Biochemist: The target is single-stranded DNA-binding protein from Streptococcus: MYKSSRKGAETATFLFIFTIPHFFHFLPPFTNDKLGGYKMYNKVIVIGRLTATPELHKTANEKSVARATVAVNRRYKSQSGEREADFVNVVVWGRLAETLASYASKGSLISLDGELRTRRYEKEGATHYVTEVLCHSFQLLESRAQRALRENNSGADLADLVLEEEELPF

The starting minibinder is: ESFEEKYEKLRNMLPPSLRGEFERIVEMTQERGLEVTLIMVMTRENGRVSGTINVIVENDPEIKRAFERLFEKMLEALN

Folding the sequences together gives this model.
């Protein structure tokens, strides 16, 4: 028996993002000037869905690593009417990789922070460049119950997980 | 939306008993010169509210845990 999608007023999911920016008021003591106007900064925050179940691997040096790709839907549809996604490559090391591989699966909603890293490799005589996010931390944003509900309800294909950023369920 | 607008929106959504705690944690964050991002996902299902928070802050477990505890208290208050 099939059922049409049913998301009545009884179930609603909301995403709220709040950032406290850097404030200049509390600089370190002035024991020594350092890099005056010379700052380097590399920070990435990604929220999206895993395109596949992450697999845990070990390097030759016995370090755990997991690689994943996060699909991030764009805010609006293209001219063709299709909602496009950006696919962000992510690498995770160590215990964090073990945790990701243990708890995440294809379609998991994840938030992560890290930094952009570039690397190059040679293949068939050509140099290739890859940009990926080195993950510093992550959080899965759905409970197992919420994930099971999404998987059982095709009308809840929640690439649009957030209904309203400015509304909360209370 | 400005920081001030989002700050007031979140503050007003908290039960009044938790607003002071929120204000103190934000003040601590500002005094330490930290950037913090809160990512909150909340679900209301049959009148019950549940949710998850990710607190992104570099190298300050005290601030991270303070926001996590505040979020847990907010969820308890909504049920």
């Amino acid at each position: 028996m099939y059922k049409s999608s049913r998301k009545g007023a009884e179930t609603a999911t909301f995403l709220f993002i709040f950032t406290i920016p850097h404030f200049f008021h509390f600089l370190p003591p002035f024991t020594n000037d350092k890099l005056g106007g010379y700052k380097m900064y590399n920070k990435v925050i990604v929220i999206g869905r895993l395109t596949a179940t992450p697999e845990l691997h070990k390097t030759a040096n016995e370090k755990s690593v997991a690689r994943a790709t996060v699909a991030v839907n764009r805010r609006y549809k293209s001219q063709s009417g299709e909602r496009e996604a950006d696919f962000v490559n992510v690498v995770v090391w160590g215990r964090l990789a073990e945790t990701l591989a243990s708890y995440a699966s294809k379609g998991s909603l994840i938030s992560l922070d890290g930094e952009l890293r570039t690397r190059r490799y040679e293949k068939e005589g050509a140099t290739h460049y890859v940009t990926e996010v080195l993950c510093h931390s992550f959080q899965l944003l759905e409970s197992r119950a919420q994930r099971a509900l999404r998987e059982n309800n095709s009308g809840a294909d929640l690439a649009d997980l957030v209904l309203e950023e400015e509304e909360l369920p209370f | 939306e400005s920081f001030e607008e989002k700050y007031e929106k979140l503050r007003n959504m908290l039960p009044p008993s938790l607003r002071g705690e929120f204000e103190r944690i934000v003040e601590m964050t500002q005094e330490r010169g930290l950037e913090v991002t809160l990512i909150m996902v909340m679900t209301r299902e049959n009148g019950r509210v549940s949710g998850t928070i990710n607190v992104i802050v570099e190298n300050d477990p005290e601030i991270k845990r303070a926001f996590e505890r505040l979020f847990e208290k907010m969820l308890e208050a909504l049920n």

Where do they meet?

Structural biologist: The binder's first strand pairs with the target strand running from A12 to I20. Its helices cover target F16, F18 and I20, while its second strand lies near target S111 and Q139. All structures and effects here come from a prediction model and may not reflect real binding.

Biochemist: Binder M42, in the first strand, pairs with target F14 and packs against P169 and F170. What is the effect of M42E?

Structural biologist: Very unfavourable: predicted binding suffers badly, and no reliable pose emerges. A charge probably sits poorly among those nonpolar groups.

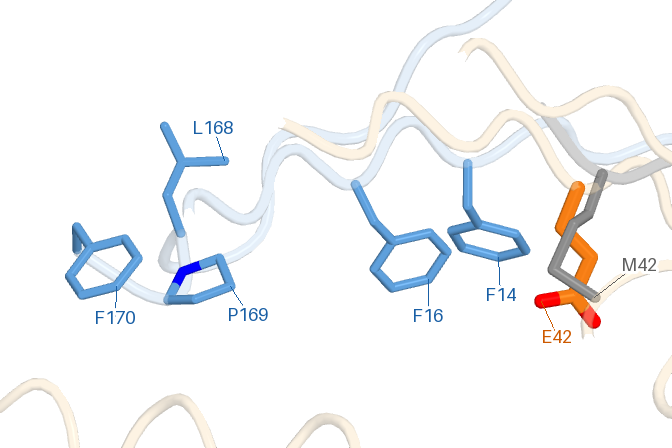
M42E, with the old side chain gray, the new one orange, and target residues including F14, P169 and F170 blue. Dashes in these pictures mark polar contacts in a single prediction; the text counts only contacts that most of the models share.

Biochemist: Binder K6, in the first helix, touches target F18 and hydrogen-bonds to I17's backbone. After K6Y, how well should it bind?

Structural biologist: Probably less well. Tyrosine keeps both contacts, but binder F3, Y7 and F22 lose target F18, suggesting that the ring disturbs their packing.

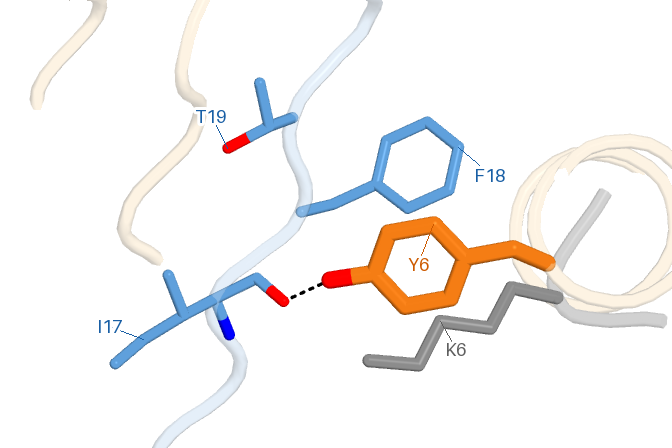
K6Y beside target I17, F18 and T19.

Biochemist: Nearby, binder K9 only grazes target F16. Should K9W bind less or more avidly?

Structural biologist: Less avidly, the model says. Tryptophan reaches target M1, F16 and L168, while binder T29 loses target I20. The contacts don't clearly explain the decline.

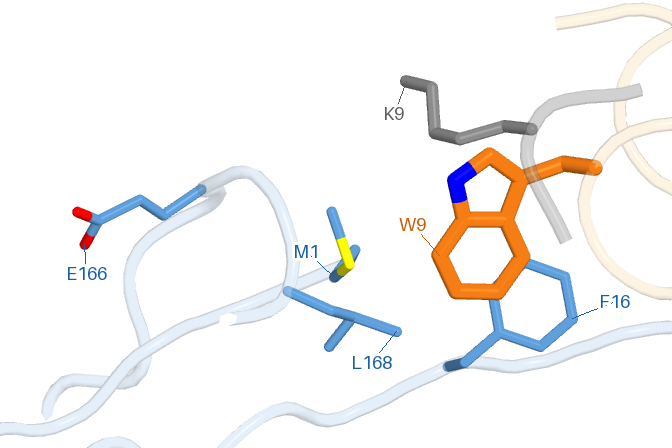
K9W with target M1, F16 and L168.

Biochemist: Binder N54, in the second strand, hydrogen-bonds to target S111 and touches Q139. Does N54E bind more tightly?

Structural biologist: No, far less tightly by prediction, with no dependable pose. Nearby target D113 may repel the acid.

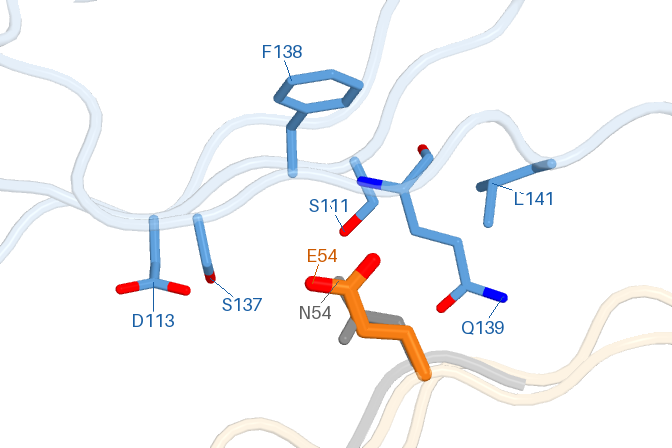
N54E near target S111, D113 and Q139.

Biochemist: Binder Y7 and F22, on neighbouring helices, both touch target F18. What do Y7R and F22L do together?

Structural biologist: Predicted binding is essentially unaltered. Arginine still touches target F18, while leucine makes no lasting contact. Neither ring seems essential.

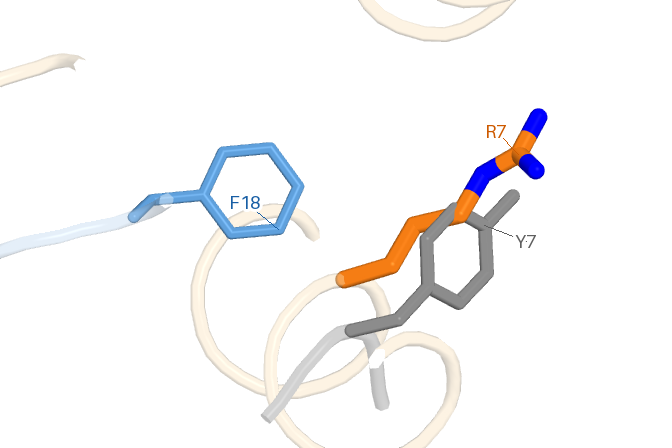
Y7R beside target F18.

Biochemist: In the first strand, binder L38 pairs with and packs against target F18. Binder R44 pairs with target A12, and touches and hydrogen-bonds to P169. How is binding after L38I with R44M?

Structural biologist: Probably much as before. Isoleucine keeps leucine's contacts, and methionine trades the bond to target P169 for packing on F14. Both backbone pairings survive, which may matter more.

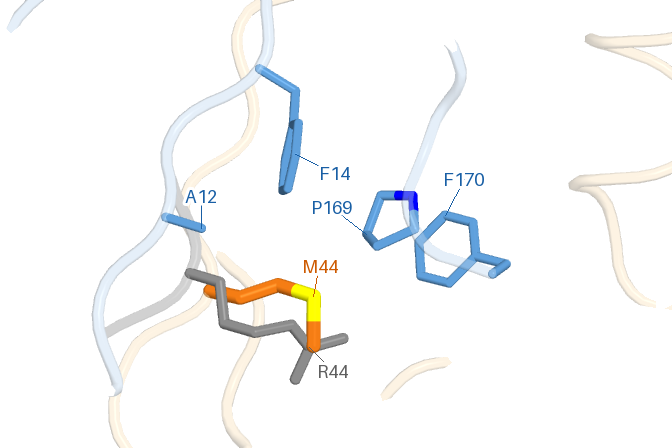
R44M with target A12, F14 and P169.

Biochemist: Back to binder K6, against target I17 and F18. Is K6R less or more avid?

Structural biologist: About equally avid in the model. Arginine keeps both contacts and, unlike tyrosine, is flexible and positive like lysine, which may explain the tolerance.

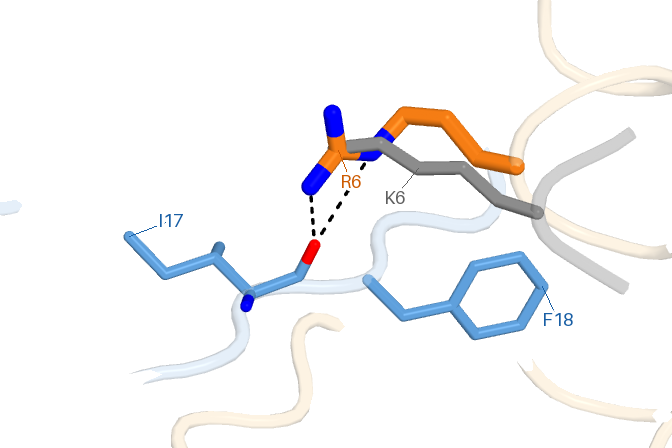
K6R beside target I17 and F18.

Biochemist: Binder M40 pairs with target F16 and lies against its ring. Does M40F tighten binding?

Structural biologist: No, it should bind about as tightly. Phenylalanine preserves both interactions, so either hydrophobic side chain seems adequate.

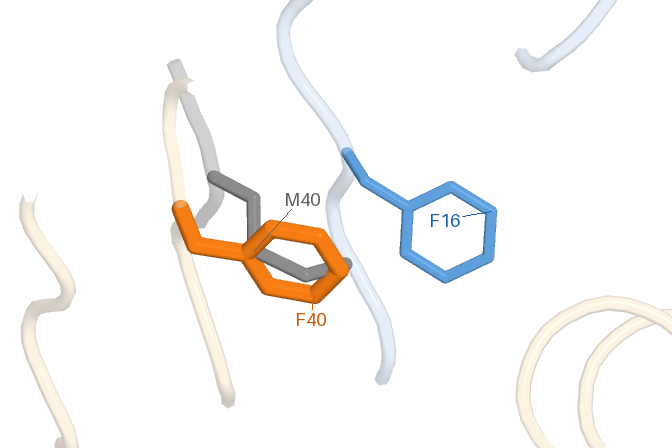
M40F beside target F16.

Biochemist: Further along that strand, binder T43 hydrogen-bonds to target T13. Characterise T43S.

Structural biologist: Neutral: computed binding hardly moves. Serine retains the hydroxyl, bonding to target T13 and also Q146, so the methyl appears dispensable.

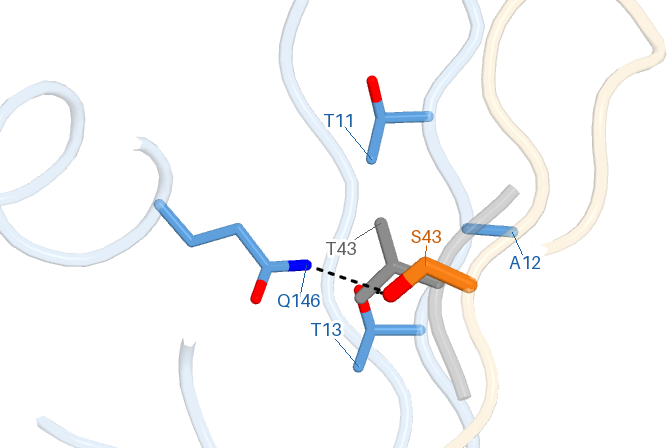
T43S with target T13 and Q146.

Biochemist: Binder L34, in a loop, only brushes target I20, P21 and H22. How does L34H fare?

Structural biologist: It probably binds about as well. Histidine is just as peripheral, so presumably little is at stake.

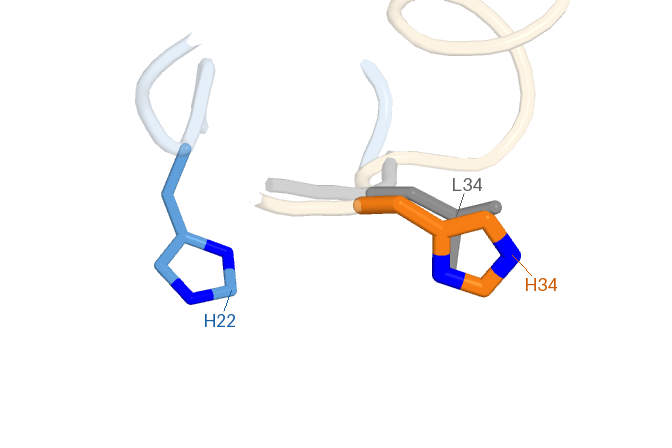
L34H near target H22.

Biochemist: Binder V36 pairs with and packs against target I20, and loop residue N46 pairs with target E10. Is V36A with N46G less or more avid?

Structural biologist: Predicted avidity is about equal. Alanine still touches target I20, and both pairings persist, plausibly because they use only backbone atoms.

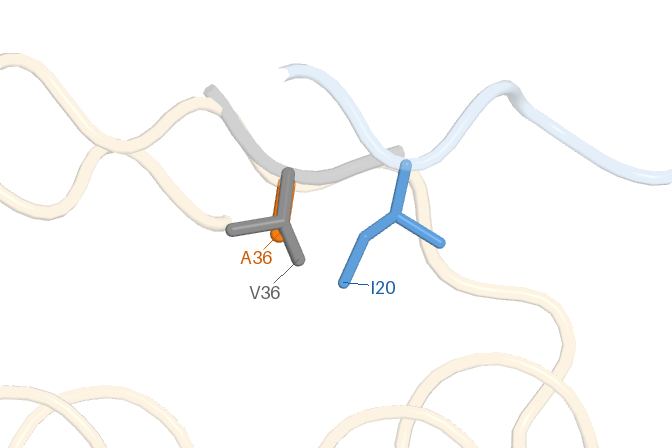
V36A beside target I20.

Biochemist: Binder Y7 touches target F18, and second-strand T52 touches target Q139 and L141. Does Y7K with T52R bind more tightly?

Structural biologist: Yes, by prediction, and this design replaces the starting one as the parent sequence. Lysine retains target F18. Arginine packs on target L141 and hydrogen-bonds to the backbone of L140 and E142. Those bonds could explain the gain, but neither mutation is tested alone.

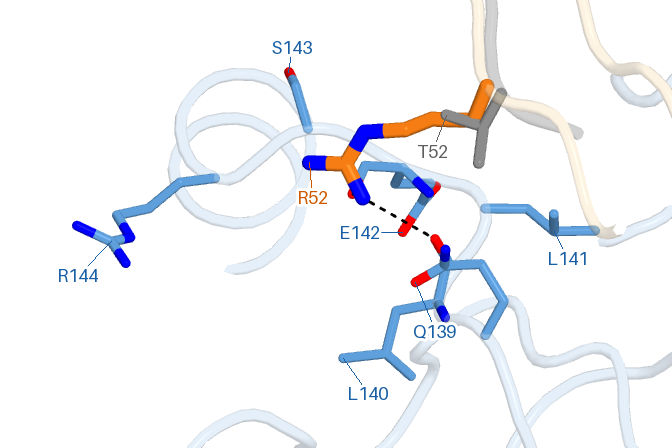
T52R with target Q139, L140, L141 and E142.

Biochemist: Binder N54 again, beside target S111 and Q139. What is the effect of N54D?

Structural biologist: Strongly unfavourable: modelled binding suffers, leaving no trustworthy pose. Aspartate is asparagine's size, so the likely cause is negative charge, as with glutamate, or loss of the hydrogen-bond donor.

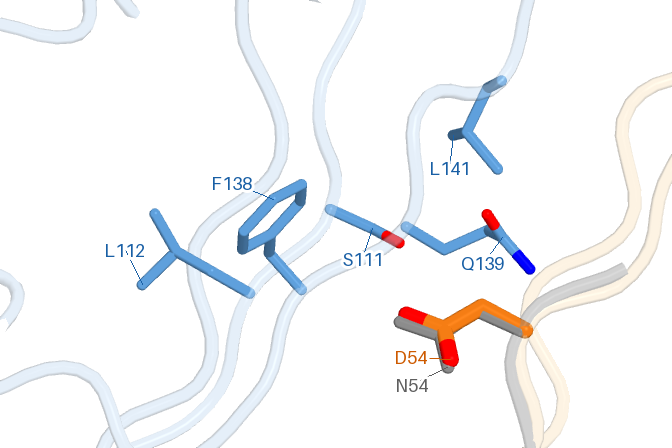
N54D laid onto the earlier design's pose, near target S111, F138 and Q139.

Biochemist: Binder V41, in the first strand, touches target L141. After V41Y, how well does it bind?

Structural biologist: Probably better, and this becomes the parent sequence. Tyrosine contacts target T13, L15, L109, L141 and E142, apparently filling a largely hydrophobic patch that valine cannot span.

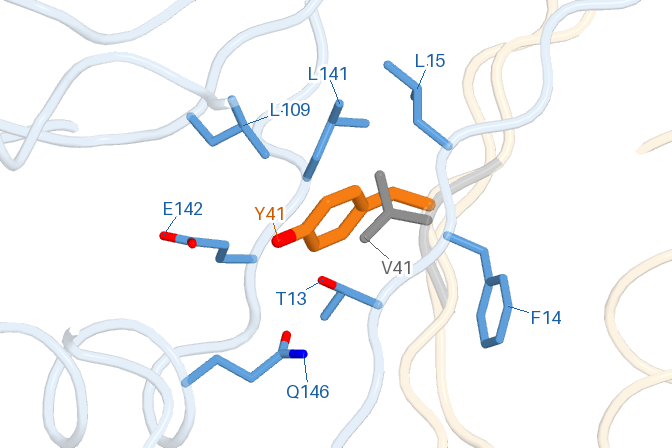
V41Y among target T13, L15, L109, L141 and E142.

Biochemist: With binder Y41 across that patch, is Y41Q less or more avid?

Structural biologist: Far less avid, as computed. Glutamine keeps only target T13 and L141. A polar amide seems a poor substitute for a ring among leucines.

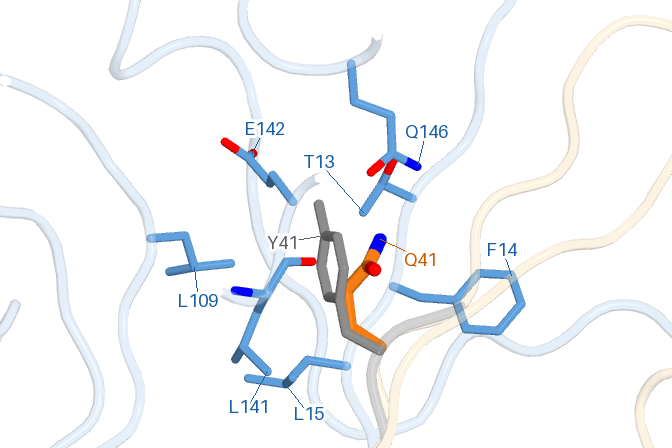
Y41Q among target T13, L15, L109 and L141.

Biochemist: Binder N54 now bonds to both the side chain and backbone of target S111, and touches Q139. Does N54H bind more tightly?

Structural biologist: Yes, the model expects so, and it becomes the parent sequence. Histidine keeps those contacts, adds a hydrogen bond to target S137, and packs on S111, L112 and F138. It probably suits the site by offering a broader surface and a donor, without the acids' charge.

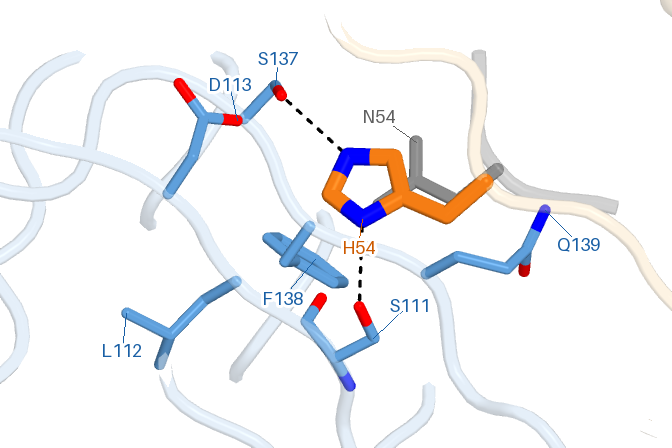
N54H with target S111, L112, S137, F138 and Q139.

Biochemist: Binder L38 pairs with and packs against target F18, while M74, in the third helix, has no stable target contact. Characterise L38S with M74W.

Structural biologist: Neutral: predicted binding barely changes. Serine keeps the pairing but loses the packing, and tryptophan reaches target F14. A loss and a gain may cancel, or both may be minor.

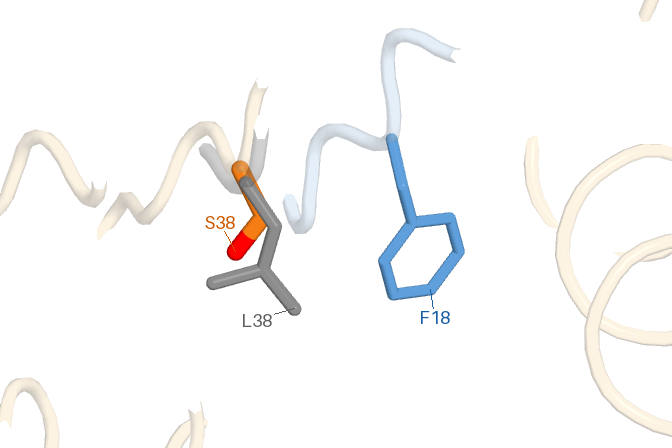
L38S beside target F18.

Biochemist: Binder K6 now touches only target F18, and M74 still has no steady partner. How is binding after K6R with M74W?

Structural biologist: Probably about the same. Arginine touches target F16 and F18 and bonds to I17's backbone, to no evident benefit. Tryptophan makes no consistent contact this time.

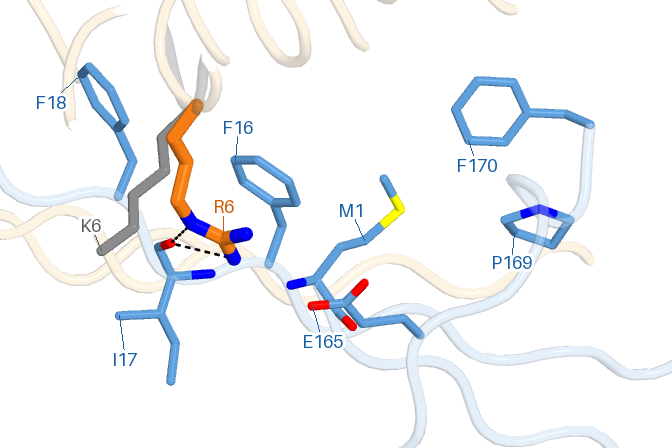
K6R with target F16, I17 and F18.

Biochemist: Which design is best overall?

Structural biologist: The one carrying Y7K, V41Y, T52R and N54H. It is predicted to bind far better than the start, with a confidently modelled interface: ESFEEKKEKLRNMLPPSLRGEFERIVEMTQERGLEVTLIMYMTRENGRVSGRIHVIVENDPEIKRAFERLFEKMLEALN

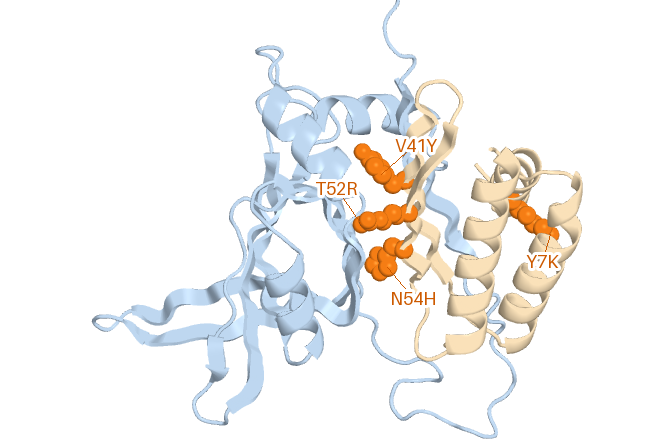
The final complex, with the target pale blue, the binder pale orange and side chains that differ from the start as orange spheres.

Biochemist: What does this target want from a binder?

Structural biologist: The predictions favor a strand whose backbone pairs with the target through binder positions 36, 38, 40, 42 and 44, with hydrophobic cover over target F16, F18 and I20. Several of those side chains tolerate change.

They favor an aromatic ring at binder 41, against target L109 and L141, and histidine at binder 54, bonding to target S111 and S137. Arginine at binder 52, reaching the target backbone at L140 and E142, looks useful, though its benefit is seen only alongside Y7K.

On the binder, they favor keeping methionine at 42 and lysine or arginine at 6, and avoiding glutamate at 42, either acid at 54, glutamine at 41, tyrosine at 6 and tryptophan at 9.